Target, regulatory protein RecX from Alteromonadaceae: MKKVDLNMTDSDRKIIMDSITRMLSRREHAYAELIRKLQQKGFQTNAFVPVLEEYREAGIQSDARFAEMKVRAGAAKGQGPGRVKMDCQQWQVDEHLVEQAIQENEIDWFELALQVRAKKYGIERISDRELRYKQMRFLQYRGFYQDHIEYALSVTEE

Starting design, a 93-residue minibinder: MTISEKFKELEEEFKDDKEVSKNFKDLFKQYKDLMKEDEEDDVNINDLDMLMFELAMFIIDFNSKLSKSQAEKLIELLLMLFEFYSRLKKRQQ

Predicted structure:
Amino acid sequence: MKKVDLNMTDSDRKIIMDSITRMLSRREHAYAELIRKLQQKGFQTNAFVPVLEEYREAGIQSDARFAEMKVRAGAAKGQGPGRVKMDCQQWQVDEHLVEQAIQENEIDWFELALQVRAKKYGIERISDRELRYKQMRFLQYRGFYQDHIEYALSVTEE
Amino acid sequence: MTISEKFKELEEEFKDDKEVSKNFKDLFKQYKDLMKEDEEDDVNINDLDMLMFELAMFIIDFNSKLSKSQAEKLIELLLMLFEFYSRLKKRQQ
Repeated sequence: MKKVDLNMTDSDRKIIMDSITRMLSRREHAYAELIRKLQQKGFQTNAFVPVLEEYREAGIQSDARFAEMKVRAGAAKGQGPGRVKMDCQQWQVDEHLVEQAIQENEIDWFELALQVRAKKYGIERISDRELRYKQMRFLQYRGFYQDHIEYALSVTEE
Repeated sequence: MTISEKFKELEEEFKDDKEVSKNFKDLFKQYKDLMKEDEEDDVNINDLDMLMFELAMFIIDFNSKLSKSQAEKLIELLLMLFEFYSRLKKRQQ
């Protein structure tokens, strides 16, 4: 039986490996994300999937680490867990990995929501319902959950 | 004119109002961070959507401080970002 049932030579395999390794050396990638990028580069799916499976089984590619990276990147951008979920869902990352990454990190989402509010609006007392609604909508769009938002809006300075 | 050049032009126009300038610089920083990807196809489409929303909020919030020319340039920028978003959405979907 040929080494590669899909007409892949040792040279073709090396080219695919070099491409995947280079992409992963820059950052974590989701499995589905690498499929799309390899297809866009012109590689045949049946040729690269065996290589991609080897990378996943060896732990060189990891959806779990991709989700963890997205949590940290989201927090650094002042984004809440809802935006992290959107980013991971785009690449079909398993929901339990995303929830695990959101829950098993050092990020205080309540404090982050407060910091994001403070940077945008300050922490002056909110006495106007229209102002409170505006700040709530902003934090919602940033992907914070209702309990994070209620905490962030409750903190004031006199 | 590119999106980046439009941002730079407007940033210069807003330099004399500290509140407007600070808020616009934050939008430009978001754009620069979003564009740090090695390839255009790696640009986070959800981050671009957020930037468009926040630019729309900026236009509304500071409307009373904008000249007609400035408002027109900001709307053009929003439309340029939307066109970019539309192209990315098609390529990433």

The site on RecX is largely helical and rich in basic residues, including Arg26, Lys77, Arg83 and Arg142, alongside the acidic Asp87 and the aromatic Phe138 and Tyr141. The binder meets it mainly through helix 3 and the preceding loop. All structures and binding effects here are computed, not measured. Each variant carries one binder mutation and is compared with the parent, the best design so far.

## Variant 1

What happens when aspartate 38 is changed to asparagine?

Prediction: The score is about level with the parent's. Asp38, in a binder loop, rests against the target's Arg26 and forms a salt bridge with it. Neutral Asn38 only grazes that arginine, so the bridge appears dispensable. The parent stays.

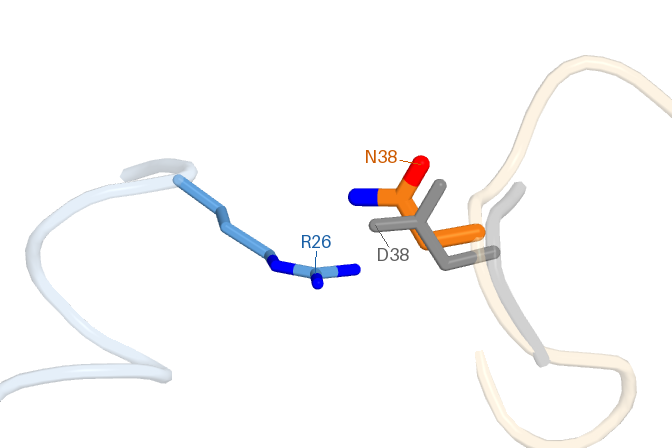
Aspartate 38 to asparagine beside the target's Arg26, with the old side chain gray, the new one orange and target residues blue. In every panel, a dashed line is a polar contact in that particular model; a bond that most other predictions lack is treated as absent in the text.

## Variant 2

How does mutating glutamate 54 to valine affect binding?

Prediction: Predicted affinity falls steeply. In helix 3, Glu54 lies against the target's Phe138 and pairs with Arg142. Valine cannot supply that charge, a possible reason why the model finds no reliable bound arrangement. The mutation is dropped.

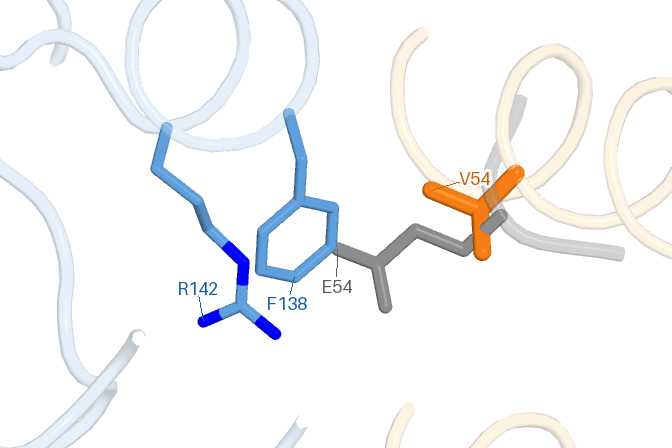
Glutamate 54 to valine, with the target's Phe138 and Arg142.

## Variant 3

What follows from changing asparagine 44 to histidine?

Prediction: This variant is far less likely to bind, by the model. The loop residue Asn44 hydrogen-bonds to the target's Asp87. With histidine, the binder's placement becomes uncertain, perhaps because the ring cannot reproduce that bond's geometry. Asn44 remains.

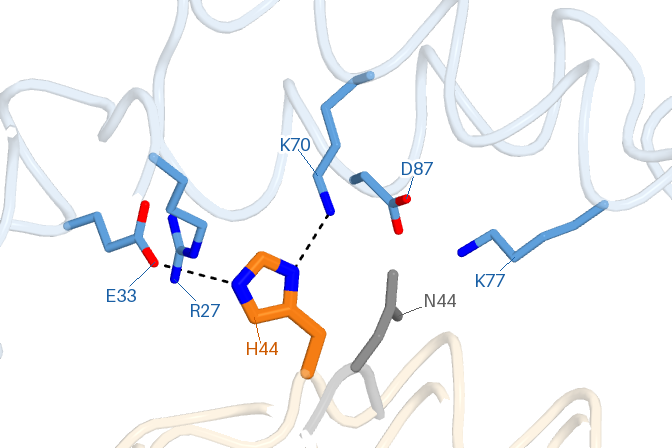
Asparagine 44 to histidine, with the target's Arg27, Glu33, Lys70, Lys77 and Asp87.

## Variant 4

What does mutating glutamate 54 to proline do?

Prediction: It is predicted to impair binding severely. No dependable complex emerges. Like valine, proline removes the charge that pairs with the target's Arg142, and it may also distort helix 3. The parent is unchanged.

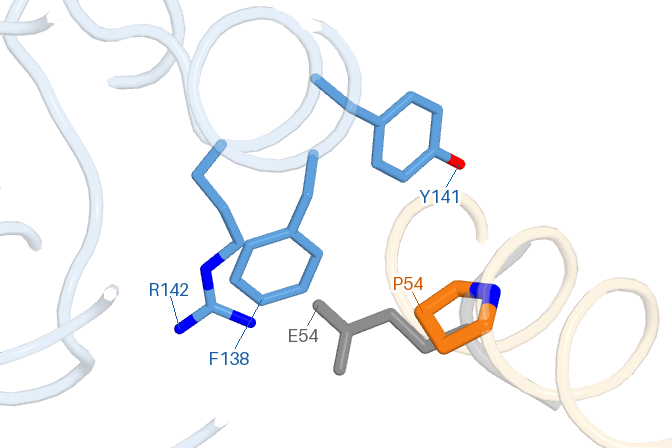
Glutamate 54 to proline, with the target's Phe138, Tyr141 and Arg142.

## Variant 5

How does the design fare on changing aspartate 49 to phenylalanine?

Prediction: The variant is far inferior by the score. Asp49, in helix 3, forms a salt bridge with the target's Arg83 and a hydrogen bond with Tyr141. A phenyl ring can form neither, which may be why the binder cannot be placed with confidence. Asp49 stays.

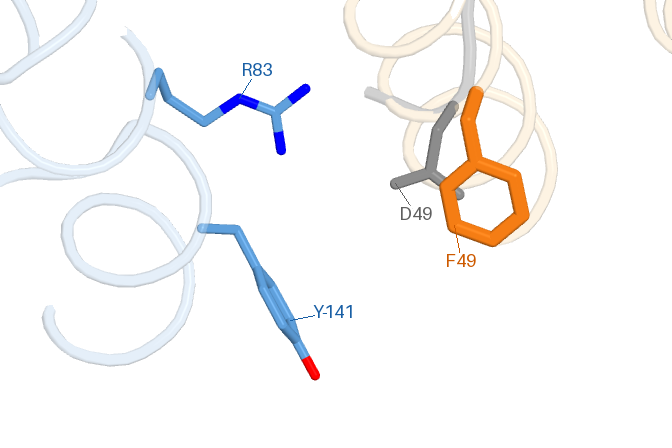
Aspartate 49 to phenylalanine, with the target's Arg83 and Tyr141.

## Variant 6

What is the effect of mutating methionine 50 to leucine?

Prediction: Predicted affinity rises sharply. Met50, in helix 3, nestles against the target's Gln79, Arg83 and Arg142. Leucine keeps these neighbors and also meets Tyr141, suggesting that its compact, branched shape fills the space better. This variant becomes the parent.

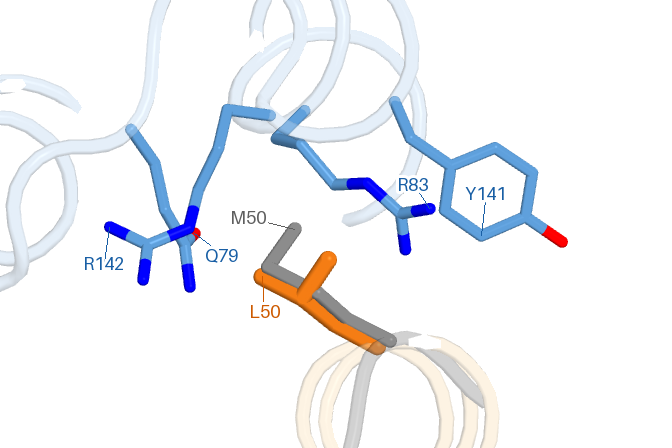
Methionine 50 to leucine, with the target's Gln79, Arg83, Tyr141 and Arg142.

## Variant 7

What happens on changing asparagine 23 to glutamine?

Prediction: Predicted affinity decreases greatly. Asn23, in helix 2, only brushes the target's Lys120, whereas the longer glutamine hydrogen-bonds to it. The binder also gains a salt bridge from Asp26 to the target's Lys119 and a backbone hydrogen bond between Asp41 and the target's Arg36. These gains leave the result unexplained, and Asn23 is kept.

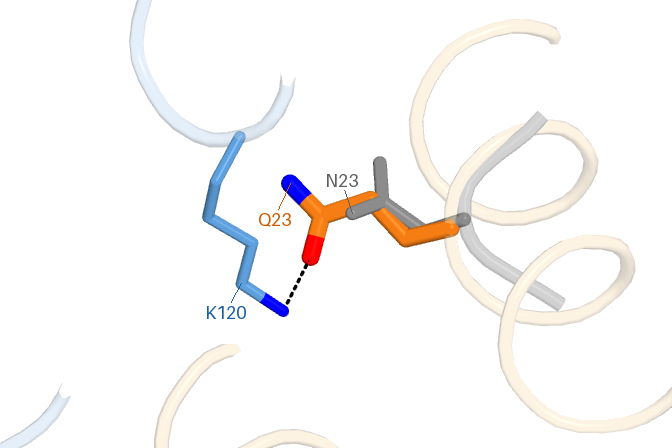
Asparagine 23 to glutamine, with the target's Lys120.

## Variant 8

How does the model respond to mutating lysine 8 to glutamate?

Prediction: Predicted affinity hardly moves. Neither residue at this helix 1 position makes lasting contact with RecX, which probably explains why reversing the charge matters so little. The parent stands.

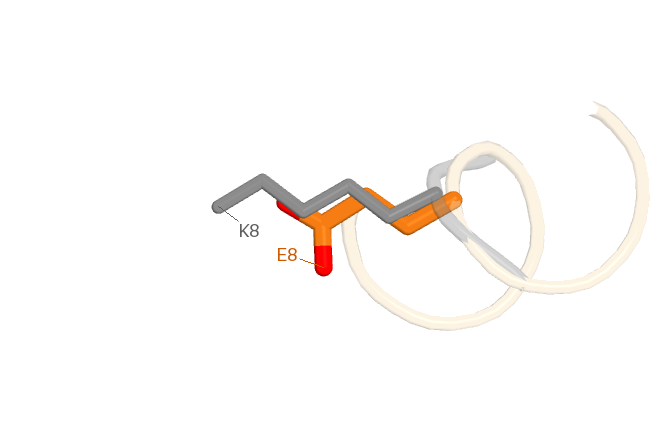
Lysine 8 to glutamate, with no target residue near enough to be drawn.

## Variant 9

What comes of changing glutamate 54 to aspartate?

Prediction: The variant is more likely to bind, by the model. Asp54 keeps the salt bridge with the target's Arg142, although both this position and the binder's Met57 lose contact with Phe138. Together with the valine and proline results, this suggests that the charge matters more than that packing. The shorter acid may hold the bridge with less flexibility. Asp54 joins Leu50 in the new parent.

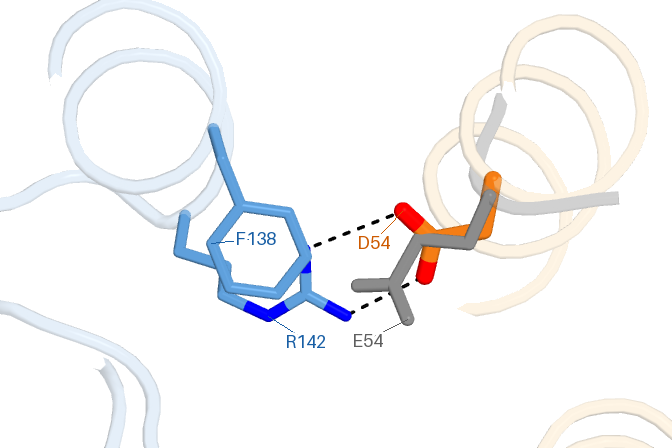
Glutamate 54 to aspartate, with the target's Phe138 and Arg142.

## Variant 10

How is binding affected by mutating aspartate 49 to isoleucine?

Prediction: A large fall in affinity is predicted. Nonpolar Ile49 gives up the bonds to the target's Arg83 and Tyr141 and makes no stable contact, while the binder's Leu50 loses touch with Gln79. New links from the binder's Lys22 to the target's Lys119 backbone, and from the binder's Glu39 to Arg26, apparently cannot compensate. The mutation is discarded.

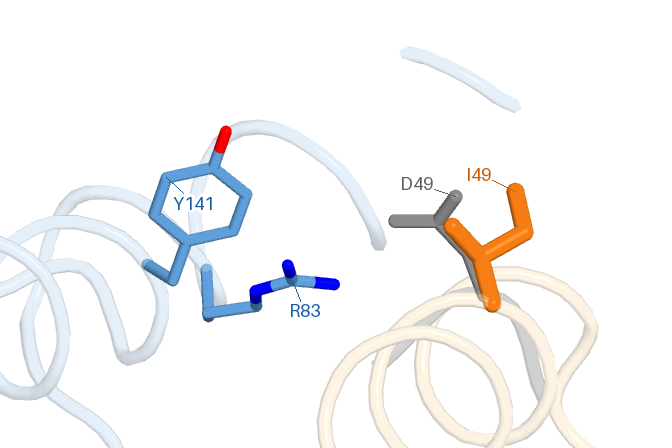
Aspartate 49 to isoleucine, with the target's Arg83 and Tyr141.

## Variant 11

And what about changing aspartate 49 to asparagine?

Prediction: This is predicted to impair binding greatly. Asparagine is close to aspartate in shape and hydrogen-bonds to the target's Arg83, but the salt bridge and the bond to Tyr141 disappear. Every replacement tried here removes the negative charge, pointing to the carboxylate as the key feature. Asp49 is retained.

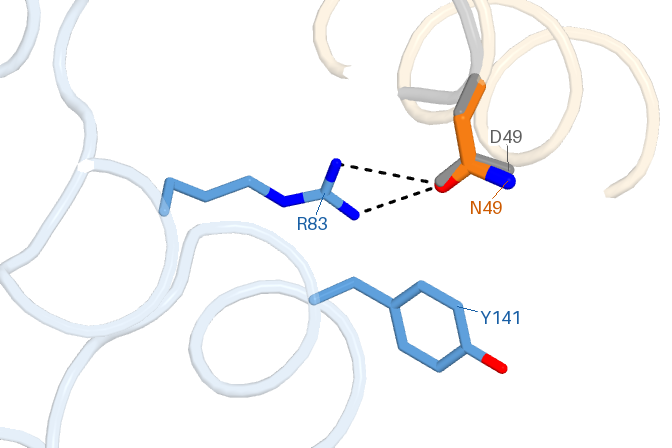
Aspartate 49 to asparagine, with the target's Arg83 and Tyr141.

## Variant 12

What results from mutating asparagine 44 to threonine?

Prediction: The variant is inferior by the score. Thr44 only skims the target's Lys70 and Asp87, losing the hydrogen bond to the latter. Nearby, the binder's Asn46 leaves Met86 and gains contacts with Gln79 and Arg83. As with histidine, the likely problem is a side chain poorly shaped to bond with Asp87. The parent is kept.

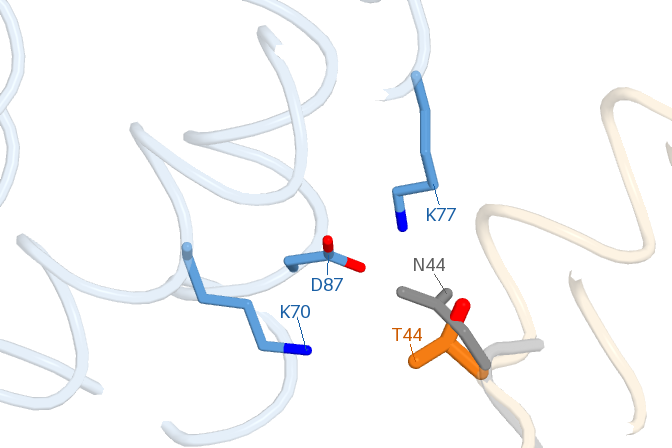
Asparagine 44 to threonine, with the target's Lys70, Lys77 and Asp87.

## Variant 13

What does changing leucine 50 to phenylalanine do?

Prediction: Predicted affinity drops steeply. Phe50 keeps the target's Arg83 and Tyr141 as neighbors but trades Gln79 and Arg142 for Met86. Its backbone and the binder's Asp54 both gain hydrogen bonds to Tyr141. However, Asp49 loses its salt bridge to Arg83, Asn46 its backbone bond to the same arginine, and Asp47 its packing against Lys77. The ring seems too bulky, displacing helix 3. Leu50 stays.

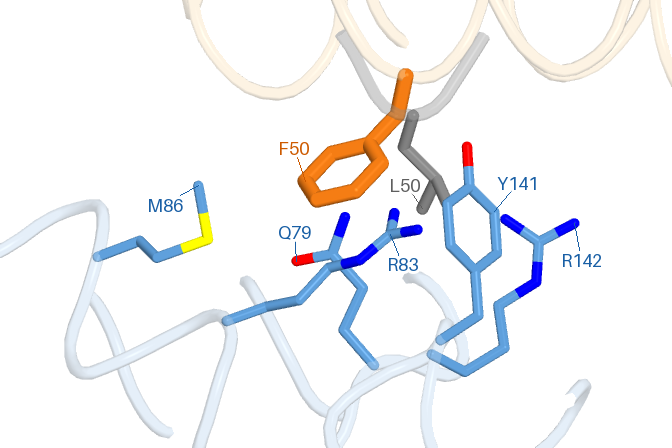
Leucine 50 to phenylalanine, with the target's Gln79, Arg83, Met86, Tyr141 and Arg142.

## Variant 14

How does the design respond to mutating arginine 91 to leucine?

Prediction: Predicted affinity increases. Both residues at this helix 4 position make backbone hydrogen bonds with the target's Arg36 and Gln40, so the contacts do not account for the gain. Removing a positive charge near Arg36 may ease repulsion. Leu91 is carried into the new parent.

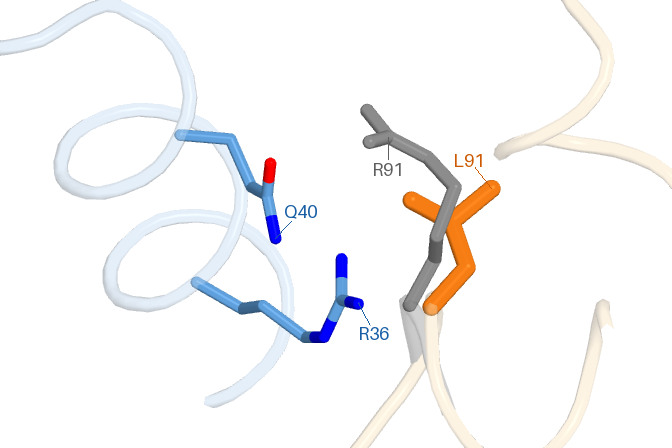
Arginine 91 to leucine, with the target's Arg36 and Gln40.

## Variant 15

What is the effect of changing asparagine 46 to glutamine?

Prediction: By the model, the variant is less likely to bind. Gln46, in helix 3, preserves the backbone bond with the target's Arg83 and the contact with Met86, but merely leans on Asp87 where asparagine hydrogen-bonds to it. The extra length probably misaligns the amide. The binder's Asp47 no longer sits close to the like-charged Asp87, but this is apparently not enough to compensate. Asn46 remains.

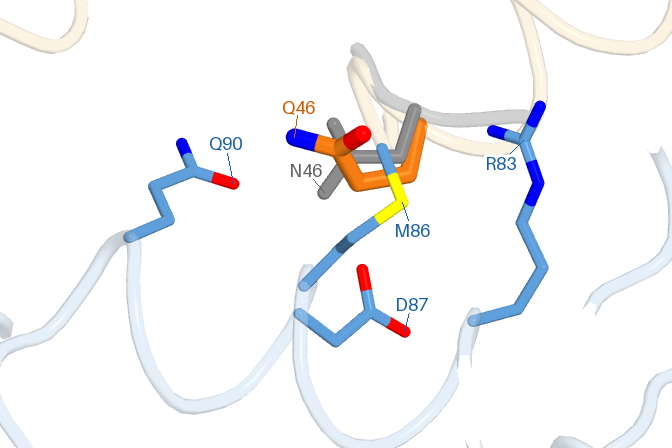
Asparagine 46 to glutamine, with the target's Arg83, Met86, Asp87 and Gln90.

## The best design

Variant 14 is the best overall, combining methionine 50 to leucine, glutamate 54 to aspartate and arginine 91 to leucine. It is far superior to the starting design by the score, and its interface is modelled with confidence.

Final sequence: MTISEKFKELEEEFKDDKEVSKNFKDLFKQYKDLMKEDEEDDVNINDLDLLMFDLAMFIIDFNSKLSKSQAEKLIELLLMLFEFYSRLKKLQQ

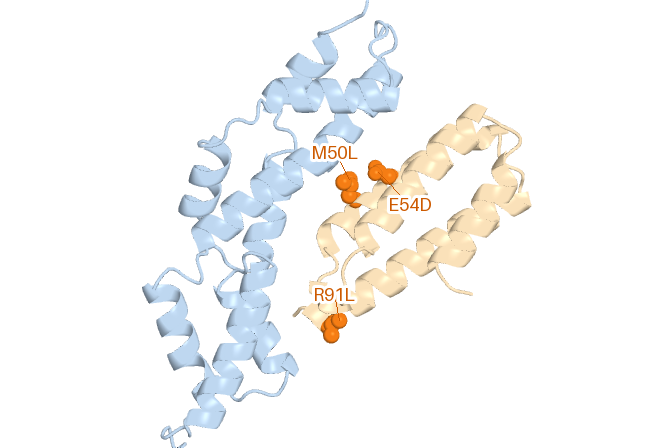
The whole final complex, with the target pale blue, the binder pale orange and the side chains that differ from the start as orange spheres.

## What RecX wants from a binder

The predictions favor an interface carried by helix 3 and the loop before it. Binder position 49 calls for aspartate facing the target's Arg83, and position 54 for an acid, preferably aspartate, facing Arg142. Between them, leucine at 50 fits best against the target's Gln79, Arg83, Tyr141 and Arg142. Asparagines at 44 and 46 suit the target's Asp87. At position 91, which binds through its backbone, leucine is preferred to arginine.

The binder's Asp42, Asp47 and Asp61 also form salt bridges, and its Phe53 lies against the target's Tyr141, but these positions are untested. Positions 8 and 38 tolerate the mutations tried.

The predictions argue against removing the charge at 49 or 54, placing a bulky ring at 50, replacing Asn44 with histidine or threonine, and lengthening Asn23 or Asn46 to glutamine, even when new contacts appear.